# Refining a nanobody against a Pseudomonas phosphopantetheine-binding protein

The target is a phosphopantetheine-binding protein from Pseudomonas, or possibly one domain of it. The site is a largely helical surface with adjoining loop residues, where nonpolar side chains lie beside acidic ones. The binder is a 120-residue nanobody (VHH).

Target sequence: MQELNGGTQDTYERFLAVLQSFNQQGSQLLPDTYLTAIGIDSLTTISLLVELEVQLGIVIADEQLSADMFDTVQTLWNAIERQVL

Starting binder: QVQLVESGGGLVQAGGSLRLSCAASGSGFRFKVMGWYRQAPGKQREVVATSDPDGSTYYADSVKGRFTISRDNDKNTVDLQMNNLKPEDTADYYCRALNLDDDDGLETYWGQGTQVTVSS

In silico complex, binder last:
Amino acid sequence: MQELNGGTQDTYERFLAVLQSFNQQGSQLLPDTYLTAIGIDSLTTISLLVELEVQLGIVIADEQLSADMFDTVQTLWNAIERQVL
Amino acid sequence: QVQLVESGGGLVQAGGSLRLSCAASGSGFRFKVMGWYRQAPGKQREVVATSDPDGSTYYADSVKGRFTISRDNDKNTVDLQMNNLKPEDTADYYCRALNLDDDDGLETYWGQGTQVTVSS
């Protein structure tokens, strides 16, 4: 269970809302859910990145951009969390 | 070697306009997303506007209605028309291009930046 303070909780909720907007397959969004299971592929990965930066008001540092950040809900959130904290 | 070259920055009085231009060279492919970002002194870099290949656009709330992004997919260029400029628009403005390559993964490229200063 992830406990968030007010500001981080709002950001996490926005993060999940963005992921849900890409969830065309109706999969449950759990921390260990693979993003491919919700329909994210190479074409939509960039759209997801940009939508996250836009909706969360962040720019993910180039050093954090890696292939494995888009593995699961949790790995993506870990990269996002570093940018908002 | 991919290079992004910005131009069009400068000093302008509040209420004025500037047009930023960005050209990508050294690539044989169209980027998935091109856009403009900015960083004011002492602040973190932020998204200003983006454009994808099908013409869909995004604008930060702070610039909506004042800035217009336009993209030429054939030339791999992206421009930012900035109208009704305010002192809070003062920043270094960076062009960014993004692509996803099966071998190299997520590719991001940044220009060197162009300075916009809006005096009151």
């Amino acid at each position: 269970m992830q406990e968030l303070n007010g500001g981080t909780q709002d950001t996490y909720e926005r993060f999940l809302a963005v992921l849900q907007s890409f969830n065309q397959q109706g999969s449950q969004l759990l921390p260990d859910t693979y993003l491919t299971a919700i329909g994210i592929d190479s074409l939509t990965t960039i759209s997801l990145l940009v939508e996250l930066e836009v909706q969360l008001g962040i720019v993910i540092a180039d050093e954090q951009l890696s292939a494995d950040m888009f593995d699961t809900v949790q790995t993506l959130w870990n990269a996002i969390e570093r940018q908002v904290l | 070697q991919v290079q992004l070259v910005e131009s069009g920055g400068g000093l302008v009085q509040a209420g004025g306009s500037l047009r930023l231009s960005c050209a990508a060279s050294g690539s044989g492919f169209r980027f998935k997303v091109m856009g403009w970002y900015r960083q004011a002194p002492g602040k973190q870099r932020e998204v200003v506007a983006t454009s994808d290949p099908d013409g869909s656009t995004y604008y930060a709330d702070s610039v909506k209605g004042r800035f217009t992004i336009s993209r030429d997919n054939d030339k791999n260029t992206v421009d930012l028309q900035m109208n009704n400029l305010k002192p809070e628009d003062t920043a270094d403005y960076y062009c960014r291009a993004l692509n996803l390559d099966d071998d190299d993964g997520l590719e991001t490229y940044w220009g060197q930046g162009t300075q916009v200063t809006v005096s009151s």

All structures and binding outcomes here are computational estimates, and none has been measured. Residues are numbered sequentially along each chain, not by an antibody scheme. Each round makes replacements in the best binder so far, called the parent.

## Round 1: L98R and T108G

Both replacements fall in the binder's CDR3, where Leu98 rests against target Ile46 and Thr108 against target Asp62 and Leu65. The bottom line is poorer predicted binding, so the parent stays.

The variant has no reliable pose. A charge beside a nonpolar patch could be responsible, as could the flexibility of glycine.

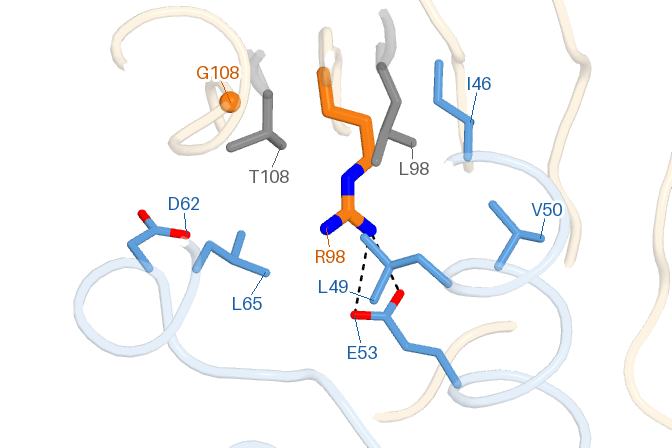
L98R and T108G are shown near target Ile46, Asp62 and Leu65, with old side chains gray, new ones orange and target residues blue. Each close-up shows one of several predicted models, with close polar atoms joined by dashes; only those that persist from model to model count as bonds in the text.

## Round 2: Y58L

Binder Tyr58, in CDR2, leans on target Val54. The Y58L variant is predicted to engage the target far more strongly, and it becomes the parent.

Leu58 reaches target Val50 and Glu51 as well as Val54, and binder Arg96, already paired with target Glu53, adds a salt bridge to Asp62. A compact, branched side chain probably fits this helical surface better than a flat ring.

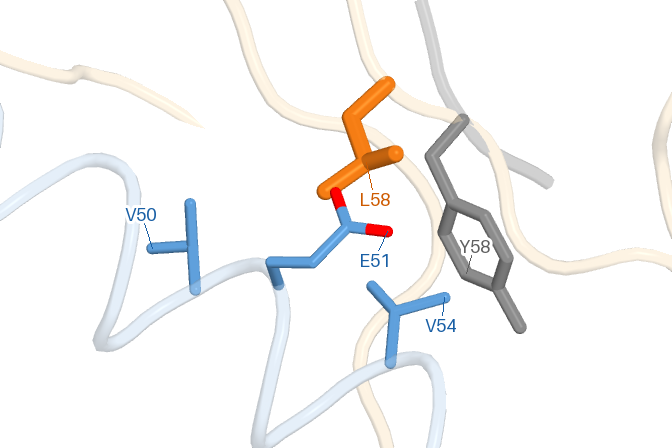
Y58L is shown with target Val50, Glu51 and Val54.

## Round 3: L98V

This replacement shortens binder Leu98, which contacts target Ile46. Its predicted effect is reduced engagement, and leucine stays.

Val98 still touches Ile46, but binder Leu100 loses target Thr45. Valine may fill the space less well, though the contacts alone do not settle this.

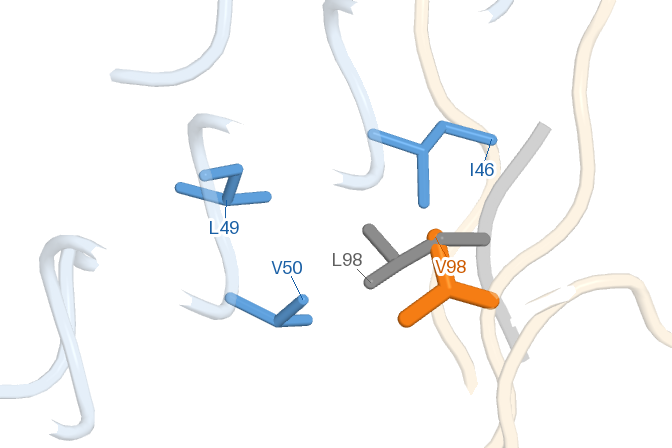
L98V is shown with target Ile46, Leu49 and Val50.

## Round 4: N99Q, L106I and T108S

In the binder's CDR3, Asn99 grazes target Ile46, Leu106 meets Ile46 and Leu65, and Thr108 meets Asp62 and Leu65. In the prediction the combination seems to help binding, and all three replacements are carried forward.

Gln99 remains marginal, while Ile106 extends to target Leu49 and Phe70 and Ser108 hydrogen-bonds to Asp62. Binder Asp104 gains target Ser42 as Leu100 loses Thr45. Broader nonpolar packing and the hydrogen bond are both plausible causes, but they cannot be separated.

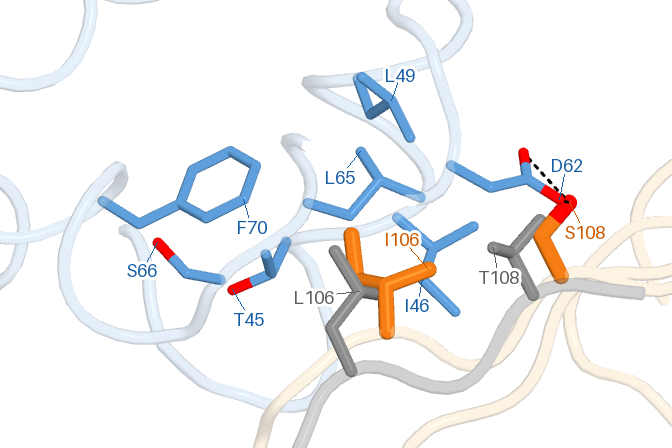
L106I and T108S are shown with target Ile46, Leu49, Asp62, Leu65 and Phe70.

## Round 5: L100V

Binder Leu100, in CDR3, lies against target Ser42 and Ile46. If L100V is applied, predicted binding stays about flat, so the parent is retained.

Val100 keeps Ile46 and gives up Ser42, which suggests that the latter contact contributes little.

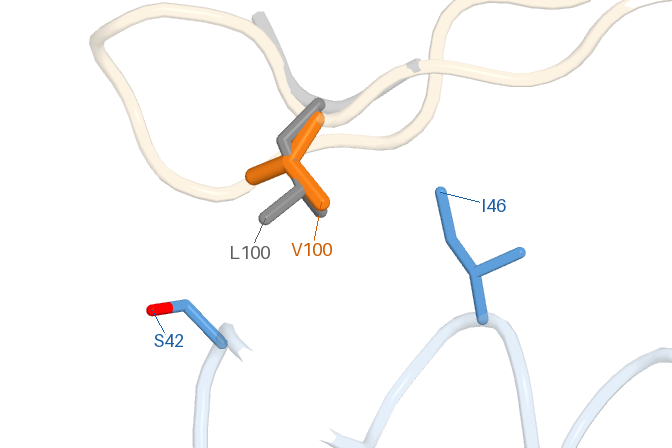
L100V is shown with target Ser42 and Ile46.

## Round 6: D104N and I106G

Binder Asp104 touches target Ser42, and Ile106 covers target Ile46, Leu49, Leu65 and Phe70. Predicted binding after these replacements is much weaker, and neither is kept.

Asn104 has no stable contact, and Gly106 only brushes Leu65. Binder Leu100 trades target Ser42 for Thr45 and Phe70, while Lys32 loses Ile46. Uncovering the nonpolar patch is a likely cost, although the lost charge may also matter.

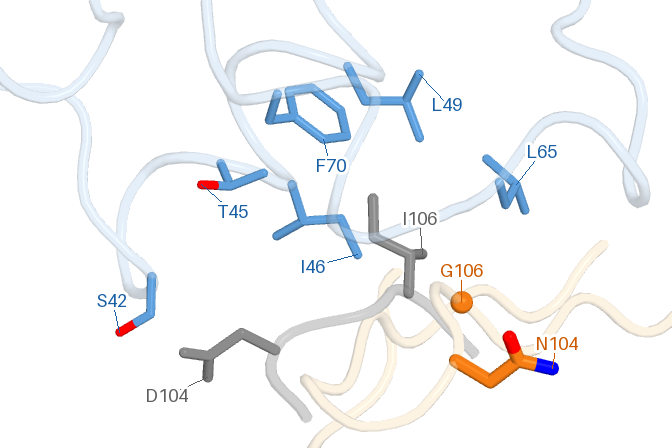
I106G and D104N are shown with target Ser42, Ile46, Leu49, Leu65 and Phe70.

## Round 7: T50L, Q99F and D104N

Binder Thr50, in CDR2, sits on target Val50, while Gln99 skims target Ile46 and Asp104 meets Ser42. The net result is far poorer predicted binding, and the parent stands.

Leu50 and Phe99 find no new partners, and Asn104 again disengages. Binder Leu100 loses target Ile46, and Ile106 exchanges Leu65 for Thr45. Added bulk may displace CDR3, but D104N, shared with round 6, is also a suspect.

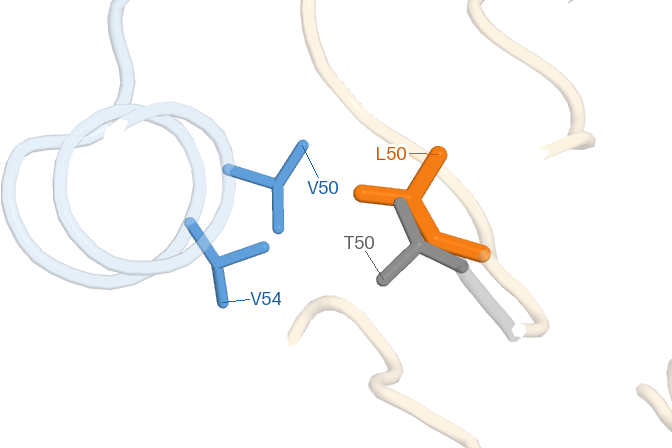
T50L is shown with target Val50 and Val54.

## Round 8: L58F and L98K

Binder Leu58 spans target Val50, Glu51 and Val54, and Leu98 contacts Ile46. The variant is expected to engage far less strongly than the parent and is set aside.

No dependable pose emerges. A ring at 58 and a positive charge at 98 each echo a less favored design, so either could be the cause.

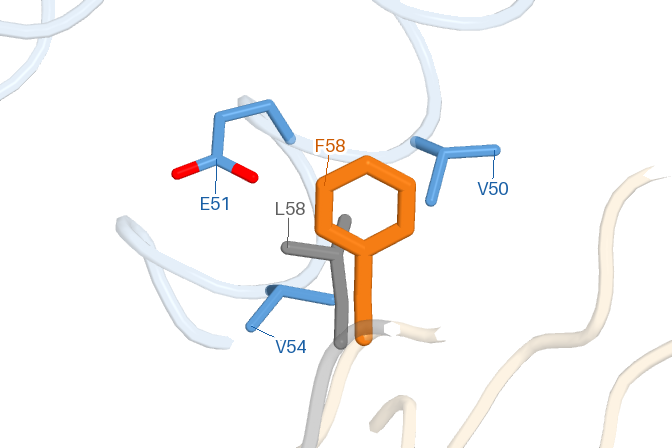
L58F is shown with target Val50, Glu51 and Val54.

## Round 9: L100F and S108D

Binder Leu100 touches target Ser42 and Ile46, and Ser108 hydrogen-bonds to target Asp62. Computed engagement is comparable to that of the parent, which remains.

Phe100 keeps only Ser42. Asp108 touches target Leu65 and bonds to the Asp62 backbone, but brings like charges together. Binder Arg96 loses its Asp62 salt bridge and bonds to the target Ile60 backbone. These gains and losses may cancel.

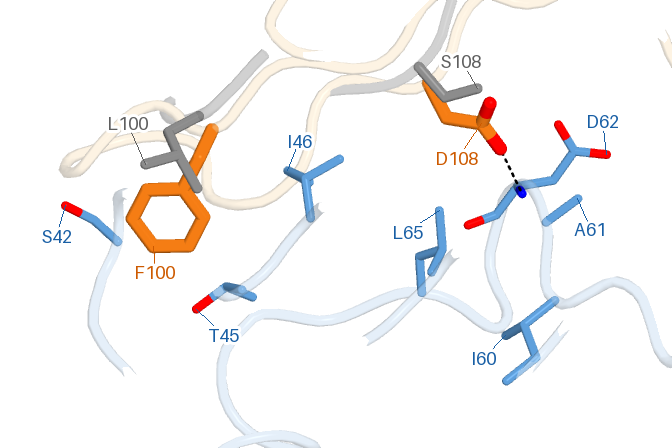
S108D and L100F are shown with target Ser42, Ile46, Asp62 and Leu65.

## Round 10: R96I and S108Y

Binder Arg96, at the base of CDR3, forms salt bridges with target Glu53 and Asp62, and Ser108 also bonds to Asp62. The pair seems to hurt predicted binding severely and is discarded.

The model finds no convincing pose. Isoleucine cannot compensate the target's negative charges, and tyrosine may crowd the space around Asp62.

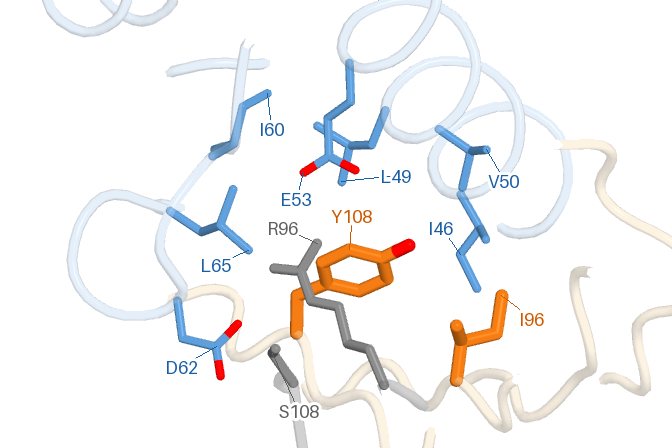
S108Y and R96I are shown with target Glu53, Asp62 and Leu65.

## Round 11: I106W

Binder Ile106 occupies the patch formed by target Ile46, Leu49, Leu65 and Phe70. With I106W, predicted binding goes down, so isoleucine stays.

Trp106 keeps those partners, adds target Thr45 and Ser66, and hydrogen-bonds to the Ser66 backbone. However, binder Leu100 and Asp104 both lose target Ser42. The large ring may push the loop aside, so more contact need not mean a better fit.

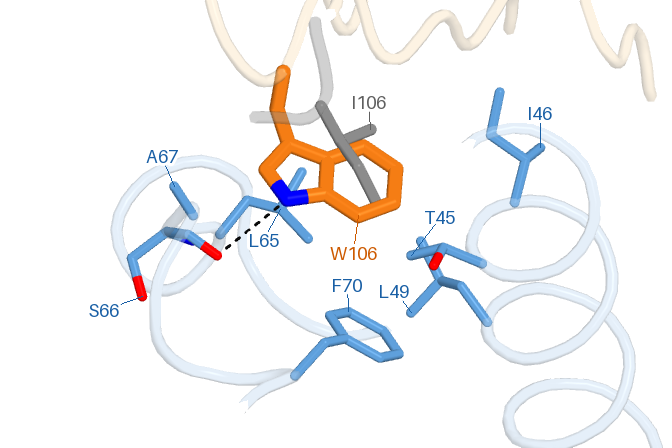
I106W is shown with target Thr45, Ile46, Leu49, Leu65, Ser66 and Phe70.

## Round 12: I106K

Here lysine replaces binder Ile106 over the same nonpolar patch. Modelled binding after I106K is weaker, and the parent is unchanged.

Lys106 contacts only target Leu65, bonding to its backbone. Binder Lys32 loses target Ile46, and Leu100 and Asp104 lose Ser42. A charged, flexible chain is probably a poor cover for this greasy surface.

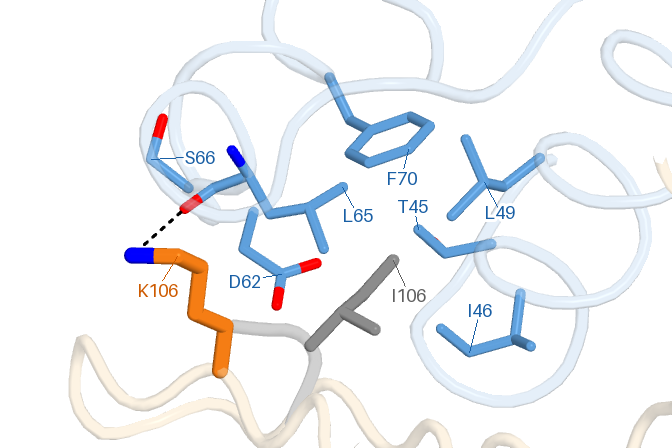
I106K is shown with target Ile46, Leu49, Leu65 and Phe70.

## Round 13: R96D and D104E

Binder Arg96 pairs with target Glu53 and Asp62, while Asp104 touches Ser42. The prediction comes out at much poorer binding, and both replacements are dropped.

There is no trustworthy pose. Repulsion between binder Asp96 and the target's acids is the likeliest explanation, though D104E is not tested alone.

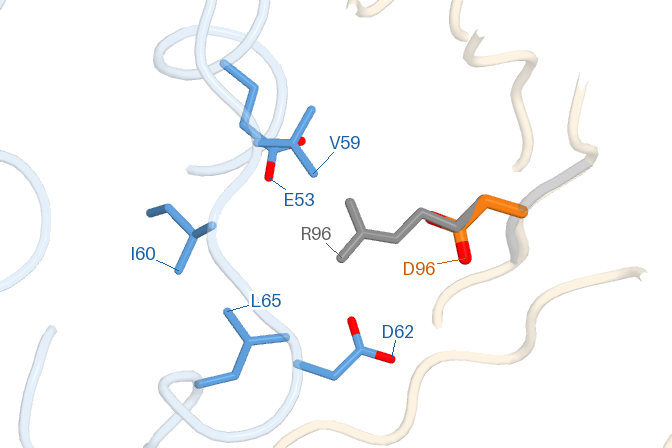
R96D is shown near target Glu53 and Asp62, with the variant laid onto the parent's pose.

## Round 14: L58Y, L98Y and S108E

Binder Leu58 meets target Val50, Glu51 and Val54, Leu98 meets Ile46, and Ser108 bonds to Asp62. This variant is predicted to engage far less strongly than the parent and is not adopted.

Its pose is unresolved. L58Y reverses the gain of round 2, and binder Glu108 could repel target Asp62. The part played by Tyr98 cannot be read from this result.

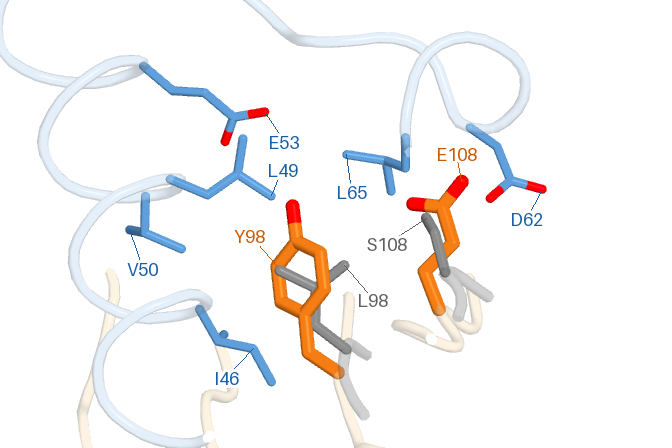
L98Y and S108E are shown with target Ile46, Glu53, Asp62 and Leu65.

## Round 15: Y59I, L98Y and I106V

Binder Tyr59, in CDR2, grazes target Val54. Leu98 and Ile106 share target Ile46, with Ile106 also covering Leu49, Leu65 and Phe70. The replacements leave predicted engagement about level, and the parent continues.

Ile59 stays peripheral and Val106 loses Leu49. Tyr98 spreads over target Ile46, Leu49, Val50 and Leu65 and hydrogen-bonds to Glu53, perhaps offsetting the smaller valine. Tyrosine can therefore be accommodated at 98, at least in this combination.

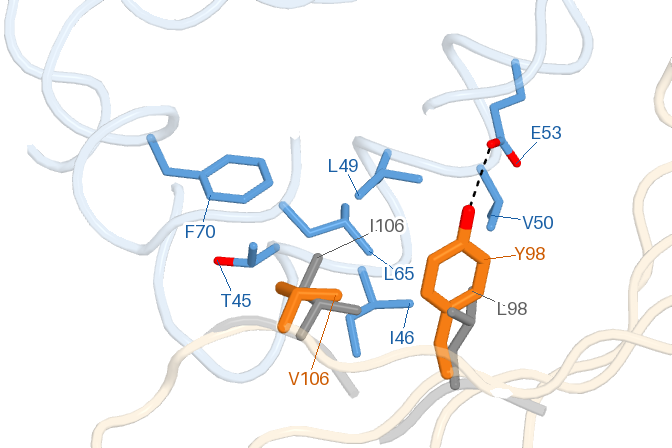
I106V and L98Y are shown with target Ile46, Leu49, Val50, Glu53, Leu65 and Phe70.

## Round 16: R96L and L100P

Binder Arg96 bridges target Glu53 and Asp62, and Leu100 rests on Ser42 and Ile46. Together the replacements appear to damage computed binding badly, and neither is retained.

No pose is well supported. Leucine cannot form salt bridges, and proline may additionally distort CDR3.

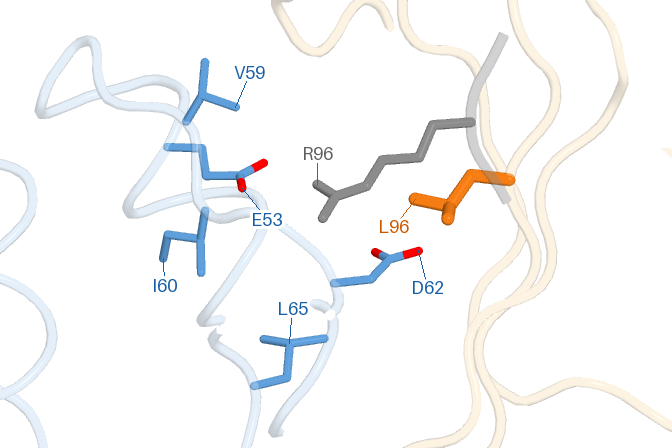
R96L is shown with target Glu53 and Asp62.

## Round 17: L58F and R96L

These replacements alter binder Leu58, on target Val50, Glu51 and Val54, and Arg96, paired with Glu53 and Asp62. If both are applied, expected binding falls sharply, so the parent holds.

Again the pose is uncertain. Each replacement has already appeared in a much weaker design, and both the lost charge and the aromatic ring may contribute.

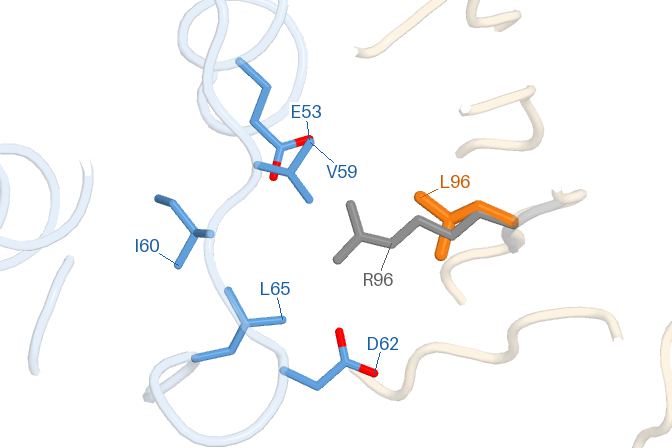
R96L is shown near target Glu53 and Asp62, with the variant superimposed on the parent's pose.

## Round 18: V33N and P53D

Binder Val33, in CDR1, contacts target Ile46 and Val50, whereas Pro53, in CDR2, has no lasting contact. Predicted binding after these replacements is stronger, and the variant becomes the parent.

Asn33 only brushes Ile46 and Val50, and Asp53 stays off the target. However, binder Asp52 gains a hydrogen bond to target Ser47, and binder Val47 gains contact with target Glu53. The benefit may be indirect, with CDR2 settling differently, but neither replacement can be credited alone.

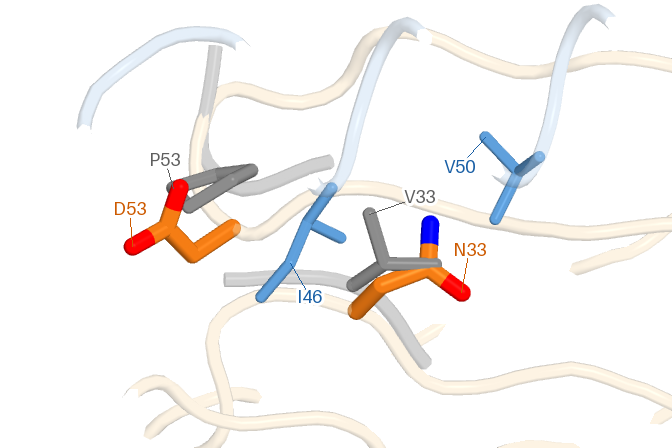
V33N and P53D are shown with target Ile46 and Val50.

## Round 19: N33G and D104L

Binder Asn33 lightly touches target Ile46 and Val50, and Asp104 meets Ser42. On balance, predicted binding is poorer, and the parent is kept.

Gly33 loses contact, Leu104 only skims target Ser42 and Ala67, and the bond from binder Asp52 to target Ser47 disappears. Asn33 may help support that bond, though D104L could also account for the decline.

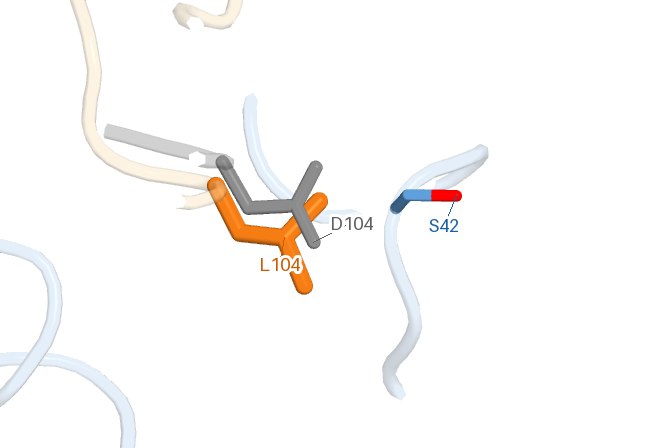
D104L is shown with target Ser42.

## What this target wants from a binder

The best design comes from round 18 and carries V33N, P53D, Y58L, N99Q, L106I and T108S. Its modelled interface is confident, and its predicted binding is far better than that of the starting binder.

Final binder: QVQLVESGGGLVQAGGSLRLSCAASGSGFRFKNMGWYRQAPGKQREVVATSDDDGSTLYADSVKGRFTISRDNDKNTVDLQMNNLKPEDTADYYCRALQLDDDDGIESYWGQGTQVTVSS

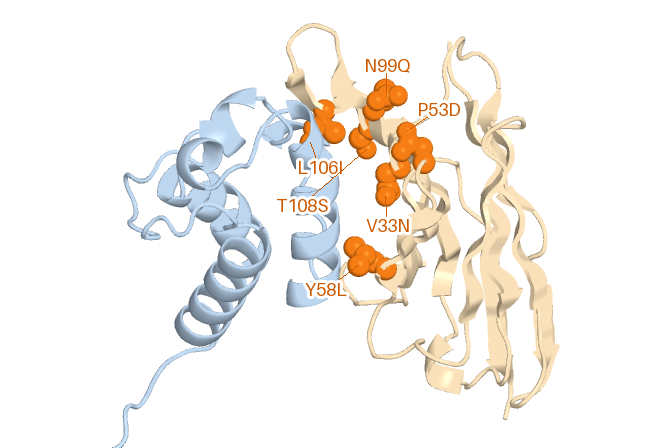
The final complex shows the target in pale blue, the binder in pale orange and the side chains that differ from the start as orange spheres.

The predictions favor medium-sized aliphatic side chains on the target's nonpolar surfaces. Binder Leu58, against target Val50, Glu51 and Val54, gives the clearest isolated gain. Ile106 suits target Ile46, Leu49, Leu65 and Phe70 better than tryptophan or lysine does. Leu98 is preferred to valine beside target Ile46, while position 100 is more tolerant.

The predictions also favor polar partners for the target's acids. Binder Arg96 pairs with target Glu53 and Asp62, and every variant lacking it fares far worse, although each carries another replacement. Ser108 and framework Tyr37 and Trp110 supply hydrogen bonds to the same acids, and binder Asp52 bonds to target Ser47.

The models argue against removing the positive charge at binder position 96 and against oversized or charged residues at 106. With less certainty, because these changes come in combinations, they also disfavor aromatic rings at 58, positive charge at 98, glycine at 106 and replacement of Asp104.